# Mutations in a nanobody against a Methanothrix DUF2202 protein

The surface that this nanobody covers on its target, a DUF2202 domain-containing protein from Methanothrix sp., is mostly helical, with a few loop residues, and mixes charged side chains with nonpolar ones. Nothing here has been measured: the structures and the outcomes are all computed predictions.

Target sequence: VKRLLDRYSLPDPRMGEGEFANETLQDLYNDLVAQGSVSVRDALMAGAAIEEIDILDLEEYMAQTDKEDILLVYANLLRGSENHLRAFANNLERQRVEYTPQYLSEEEYRSIMEA

Starting nanobody: EVQLVESGGGLVQPGGSLRLSCAASGYTFRIIVMGWYRQAPGKGREFVAAITRGGGTGYADSVKGRFTISRDNSKNTVYLQMNSLRAEDTAVYYCAALYLGPRLVRYWGQGTQVTVSS

The predicted pose of the binder on its target:
């Protein structure tokens, strides 16, 4: 989990395509559940945490540049990560688990979920 | 609609300090980055500092170690503490906010003058 979190913290533009990164995360999630290494709940919790870290990292990258074309790319990636976080949280709700943000502030998390 | 109001500018001697404030009002829930830019006469606008919704900060190389960006508990007001001011810091300082709605929008304040002179 920590290595996956570190991996998704890298500022590599290749990791910026949400569907590609999402597909990689989905594959890891499916493998861990299939191997019996984690429960579905634990895998969803890990996925949500990774998206929170990506959101924080993207915001930090956006604060470090004033180039509008780069900012637009980061904004689209940020929107994607927010969509993924909502999806993980909604799936946890179906598992009767109320997700509490692990990295985002409660206020920022609420803002994302209510968007 | 987001409105940004700067304050705290003025005249200061070299080596002195000033603290700028920028208060955001209106639909502020989706502001993801707030920060400061400056523009000296006859020059382009340049980035100074920014702070994210999550608390991350960024600084231009020319101000690192001298300027500090922060924000209040409500997260609607950001501050720029400017220490060890130099003549080259003289500029109009603009507050900026990045708003992530259906589109990415940058809002600007009207600016506050900072003058560093003997």

Residues are numbered sequentially along each chain, not by an antibody scheme. The starting design, which the model cannot place reliably on the target, is the first running best.

1. Summary for R30K/I32S: a predicted setback. In the binder's CDR1, one positive side chain replaces another and a nonpolar one becomes small and polar. Neither version has a dependable pose, so contacts cannot explain the result, and the start remains the running best.

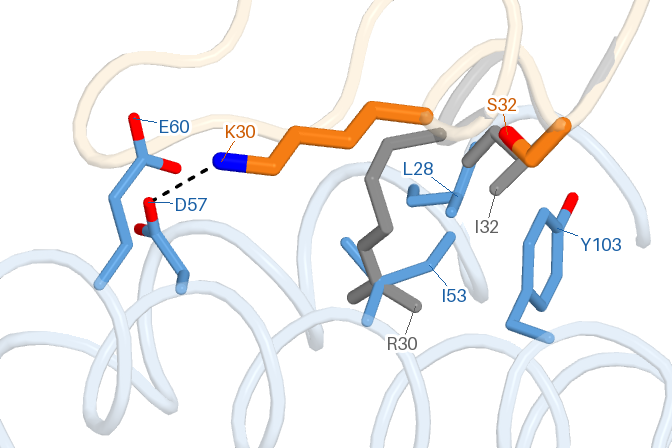
R30K/I32S, with the old binder laid onto the new pose, old side chains in gray, new ones in orange, and target residues including Ile53, Asp57 and Glu60 in blue. These views use one predicted model apiece and draw its polar contacts as dashes; a bond that most other predictions lack is treated as absent in the text.

2. Modeling suggests that, upon G54S/G58T, the binder gains a great deal of affinity. It now has a defined pose, with CDR2 Thr58 resting against target Gln64 and Ser54 grazing target Leu56, Glu59 and Glu108. Replacing two glycines may stiffen the loop as well as add surface, though their contributions cannot be separated. Both mutations are carried forward.

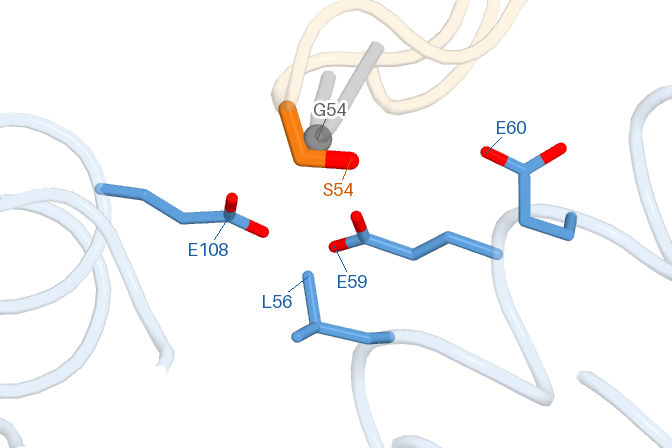
G54S with target Leu56, Glu59, Glu60 and Glu108.

3. V33I/T52N is predicted to render the binder more potent at binding than the running best. In CDR1, Val33 touches only target Ala63, whereas the larger Ile33 also reaches Glu59 and Met62. In CDR2, Asn52 hydrogen-bonds to target Glu59, where Thr52 merely packs. Framework Tyr37 gains hydrogen bonds to the target backbone at Ala63 and Thr65, and binder Phe47 meets Ala63. These gains apparently outweigh losing binder Ile32's contact with target Met62 and binder Arg53's salt bridge to target Glu108. The pair is kept.

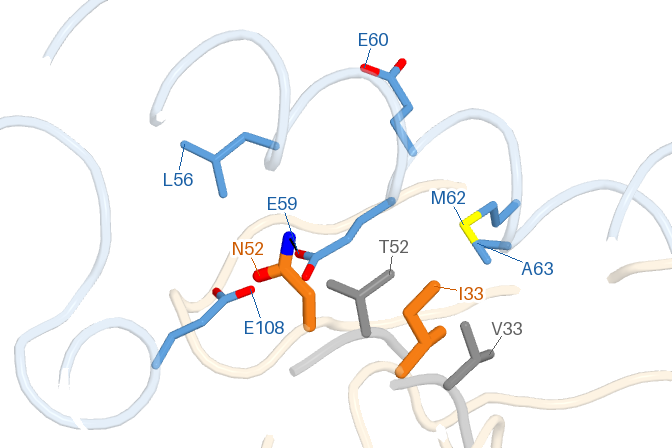
V33I/T52N with target residues including Glu59, Met62 and Ala63.

4. Introduced into this binder, L104Y is a large setback for predicted binding. CDR3 Leu104 lies against target Leu71 and Ala75, and with tyrosine there the design has no reliable pose. This nonpolar patch probably suits a compact aliphatic side chain better than a bulky ring with a hydroxyl. Leucine stays.

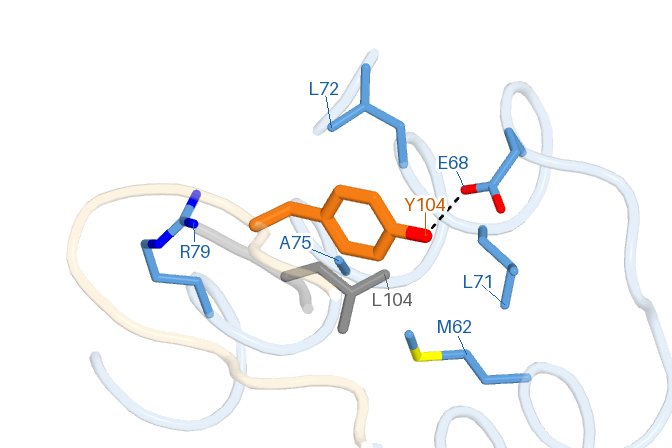
L104Y with target residues including Met62, Leu71 and Ala75.

5. R30G in the binder: by prediction, a far poorer binder than the running best. CDR1 Arg30 forms a salt bridge with target Glu82 and touches Ala115, while glycine holds no lasting contact. Binder Phe29 also leaves target Ser111 and Glu114, and binder Arg53 loses its backbone hydrogen bond to target Ser105, although binder Asn52 adds packing against Glu59. The arginine seems to anchor this side of the interface, and it is retained.

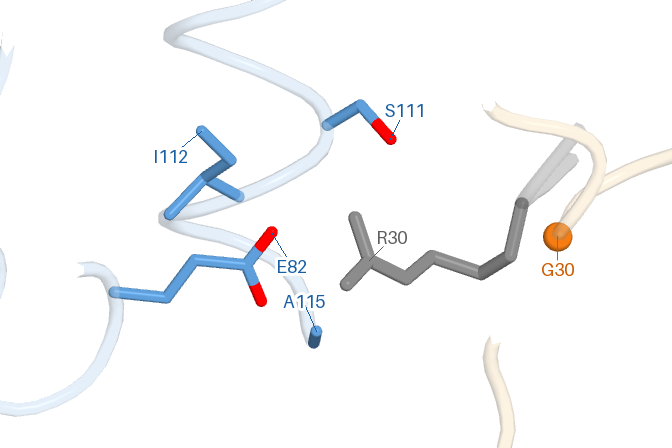
R30G with target Glu82, Ser111, Ile112 and Ala115.

6. Summary for P102G/L104Y: a large predicted setback. In the running best, the backbone of CDR3 Pro102 hydrogen-bonds to target Arg79, and binder Leu104 covers target Leu71 and Ala75. The new design cannot be placed with confidence and is dropped. Glycine may loosen the loop, but L104Y alone already does comparable harm.

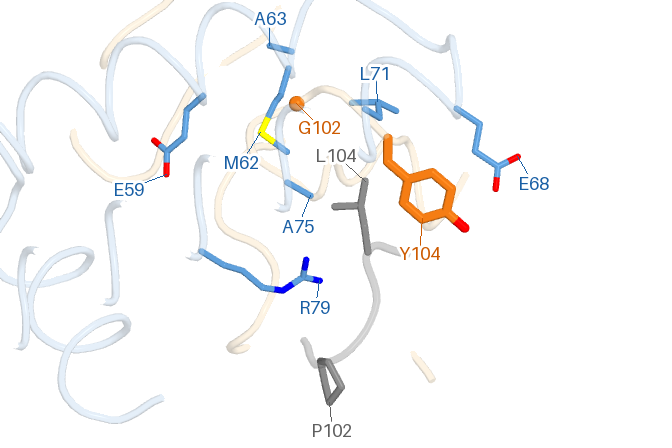
P102G/L104Y, laid onto the earlier design's pose, with target residues including Leu71, Ala75 and Arg79.

7. Modeling suggests that, upon R103E/L104Y, the binder loses much of its affinity. CDR3 Arg103 only brushes target Arg79 beforehand, and no trustworthy pose remains afterward. Because the unfavorable tyrosine again replaces binder Leu104, this design says little about the charge reversal. The running best is unchanged.

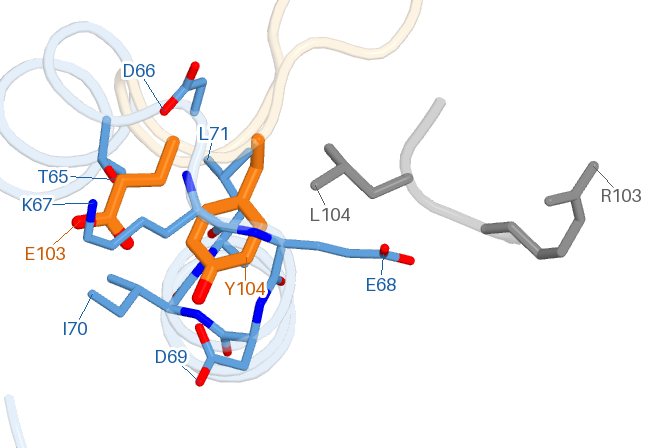
R103E/L104Y, laid onto the earlier design's pose, with target residues Thr65 through Leu71.

8. Introduced into this binder, L98D/R103E is a major setback for modeled binding. CDR3 Leu98 sits against target Met62 and Leu71, and the mutated design finds no settled pose. Burying a carboxylate against those nonpolar residues would be costly, which makes Asp98 the likelier cause, though it is not tested alone. The pair is discarded.

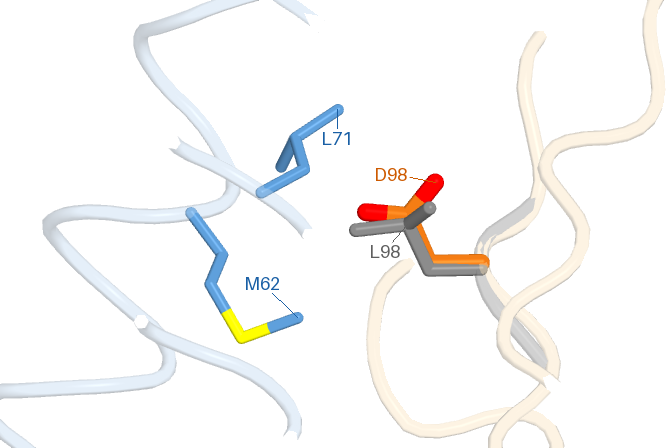
L98D with target Met62 and Leu71.

9. F29S/L104Y in the binder: expected to bind far more poorly than the running best. CDR1 Phe29 lies against target Ser111 and Glu114, whereas the small Ser29 scarcely reaches Ser111. Binder Tyr104 here keeps the leucine's contacts with target Leu71 and Ala75. Lost aromatic packing at binder position 29 may add to the tyrosine's cost, and neither mutation is kept.

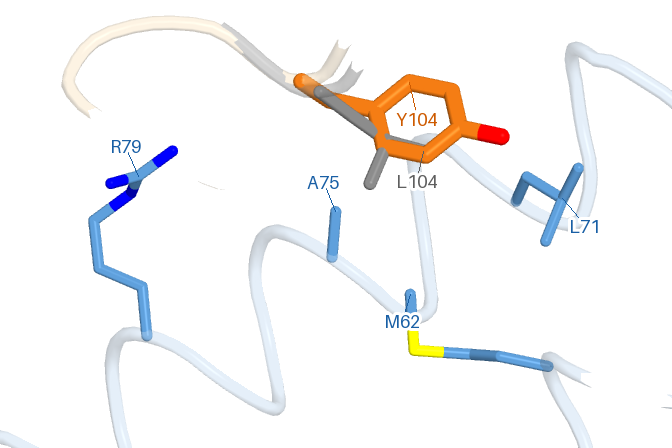
L104Y with target Met62, Leu71, Ala75 and Arg79.

10. F29Y/R103E may, according to the model, render the binder more potent at binding than the running best. Binder Tyr29 keeps an aromatic ring and trades packing against target Ser111 and Glu114 for a hydrogen bond to Glu114. Binder Glu103, like the arginine before it, only skims target Arg79, but a negative charge may be more comfortable there. Either mutation could be responsible, and both are carried forward.

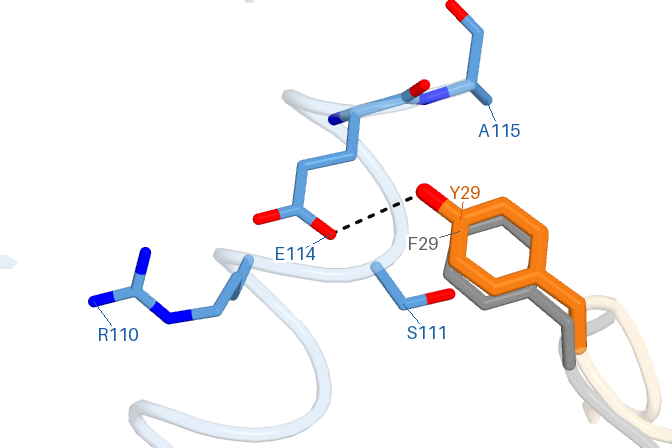
F29Y with target Arg110, Ser111, Glu114 and Ala115.

11. Introduced into this updated binder, L104Y is a setback for predicted binding. Binder Leu104 now touches target Met62, Leu71 and Ala75. Tyrosine keeps the last two, adds target Leu72, and hydrogen-bonds to the side chain and backbone of Glu68. However, it gives up Met62, and binder Leu100 comes away from target Arg79. The new polar contacts apparently do not repay the disturbed packing, so leucine stays.

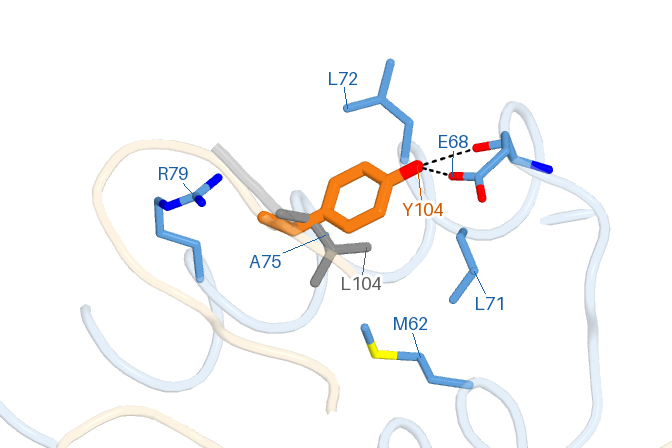
L104Y with target residues including Glu68, Leu71, Leu72 and Ala75.

12. Summary for I33Y/L98I: a large computed setback. Binder Tyr33 still touches target Met62 and Ala63 and adds a hydrogen bond to the Met62 backbone, but loses Glu59. Binder residue 98 shifts from target Met62 to Leu71. Elsewhere, binder Ile32 and Tyr37 gain packing, while Arg30 leaves target Ala115. Altered shapes around Met62 may spoil the fit, but the contacts give no clear account of so large a loss. Neither mutation is adopted.

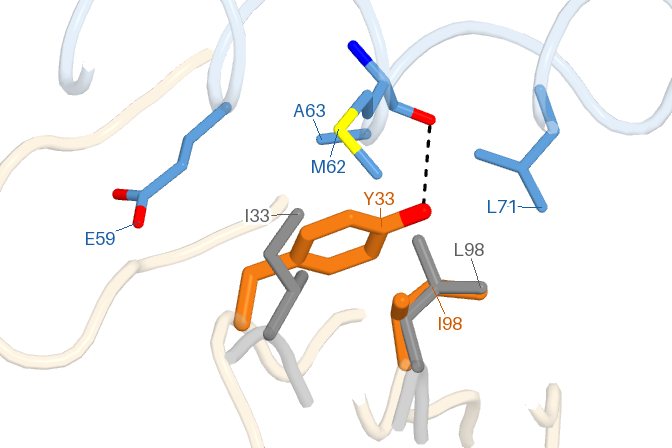
I33Y/L98I with target Glu59, Met62, Ala63 and Leu71.

13. Modeling suggests that, upon Y99E, the binder gains affinity. Neither side chain at this CDR3 position contacts the target consistently. Elsewhere, framework Arg45 gains a salt bridge with target Asp66, and binder Arg53 loses a hydrogen bond to target Ser111. The benefit is presumably indirect, perhaps through the way the loop sits. Glu99 joins the running best.

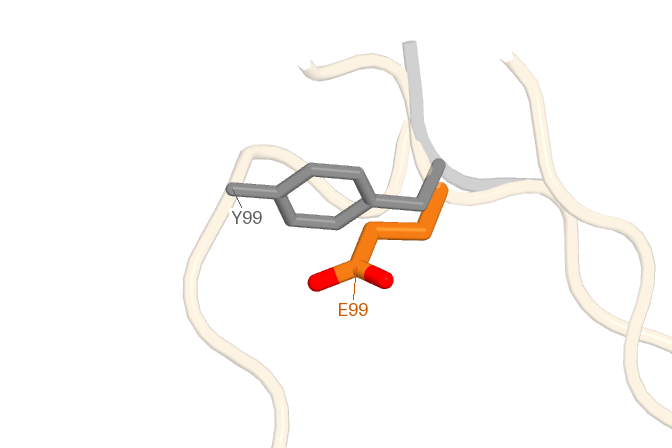
Y99E, with no target residue close enough to be drawn.

14. S54Y/L100Y is predicted to render the binder far less potent at binding than the running best. By now, CDR2 Ser54 nestles against the target's Leu104 and Ser105, with side-chain and backbone hydrogen bonds to Ser105 and Glu108. Tyrosine exchanges this network for packing against target Glu108 and Ser111 and a hydrogen bond to Ser111. CDR3 Tyr100 keeps the leucine's contacts with target Leu78 and Arg79 and bonds to Glu82, while binder Arg30 loses both Glu82 and Ala115. Crowding at CDR2 and competition for Glu82 are both plausible causes, and the pair is dropped.

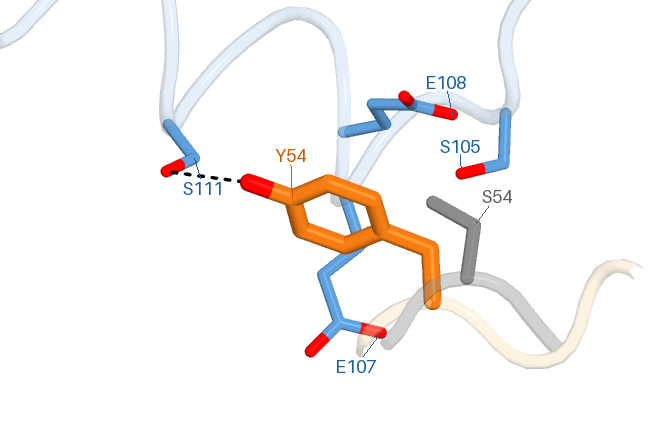
S54Y, with the old binder laid onto the new pose, beside target Ser105, Glu107, Glu108 and Ser111.

15. Introduced into this binder, G101L/L104I is about neutral for predicted binding. Binder Ile104 covers the same target Met62, Leu71 and Ala75 as leucine. CDR3 Leu101 lacks the glycine's backbone hydrogen bond to target Arg79, and binder Leu100 also leaves that residue, but binder Arg106 gains a salt bridge with target Glu68. Gains and losses may cancel, and the running best stands.

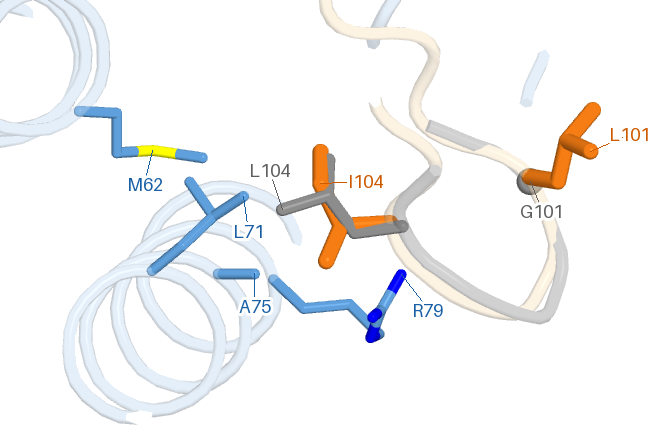
G101L/L104I with target Met62, Leu71, Ala75 and Arg79.

16. L98R/L104S in the binder: likely, on the model's evidence, a far poorer binder than the running best. Both binder leucines rest on target Met62, with Leu104 extending to Leu71 and Ala75. Their charged and polar replacements leave no reliable pose, probably because they strip this patch of its nonpolar partners. Both leucines stay.

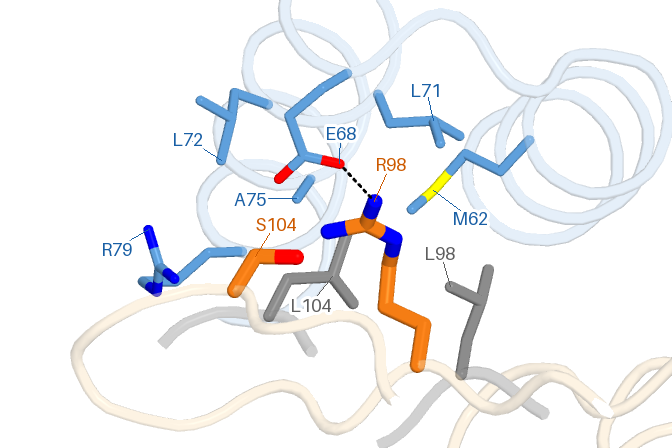
L98R/L104S with target residues including Met62, Leu71 and Ala75.

17. Summary for N52K: a large predicted setback. Binder Asn52 hydrogen-bonds to target Glu59, and with lysine the pose becomes uncertain. A positive charge looks attractive beside a glutamate, but the long side chain may not fit a site that accepts threonine and asparagine. The mutation is not kept.

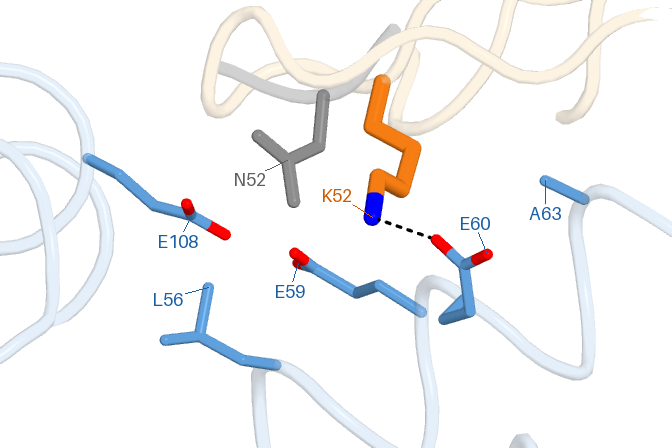
N52K with target residues including Glu59, Glu60 and Glu108.

The best design overall is design 13, which carries F29Y/V33I/T52N/G54S/G58T/Y99E/R103E. It has a confidently modeled interface and is predicted to bind far better than the start.

Final sequence: EVQLVESGGGLVQPGGSLRLSCAASGYTYRIIIMGWYRQAPGKGREFVAAINRSGGTTYADSVKGRFTISRDNSKNTVYLQMNSLRAEDTAVYYCAALELGPELVRYWGQGTQVTVSS

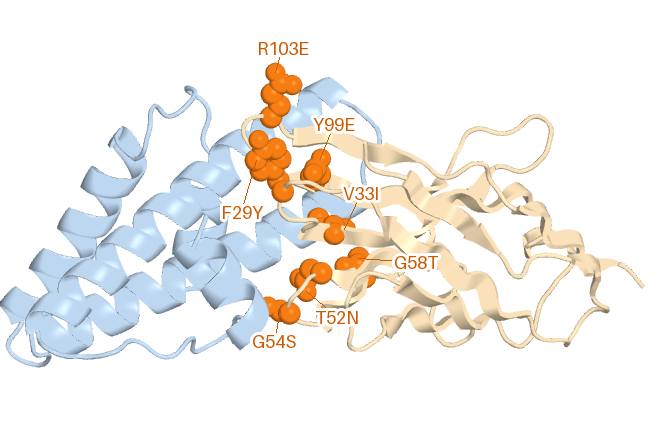
The whole final complex, with the target in pale blue, the binder in pale orange and side chains that differ from the start as orange spheres.

The predictions favor aliphatic side chains over the target's nonpolar patch of Met62, Ala63, Leu71 and Ala75, supplied by binder Ile33, Leu98 and Leu104, with isoleucine apparently tolerated at 104. In CDR2 they favor small polar residues: Asn52 at target Glu59, Ser54 at target Ser105 and Glu108, and Thr58 at target Glu60 and Gln64.

Around these, positive binder residues meet the target's acids: Arg30 pairs with Glu82, Arg45 with Asp66, and Arg53, Arg71 and Lys75 with Glu107. Framework Tyr37 and Phe47 add contacts around target Ala63, while binder Leu100 and the backbone of Gly101 and Pro102 hold target Arg79.

The clearest things to avoid in the binder are glycine at 30, lysine at 52 and tyrosine at 104. Paired mutations also argue, less directly, against charge at 98 and bulky rings at 33 or 54. On this surface, an added hydrogen bond or a complementary charge is not expected to help if it disturbs the existing fit.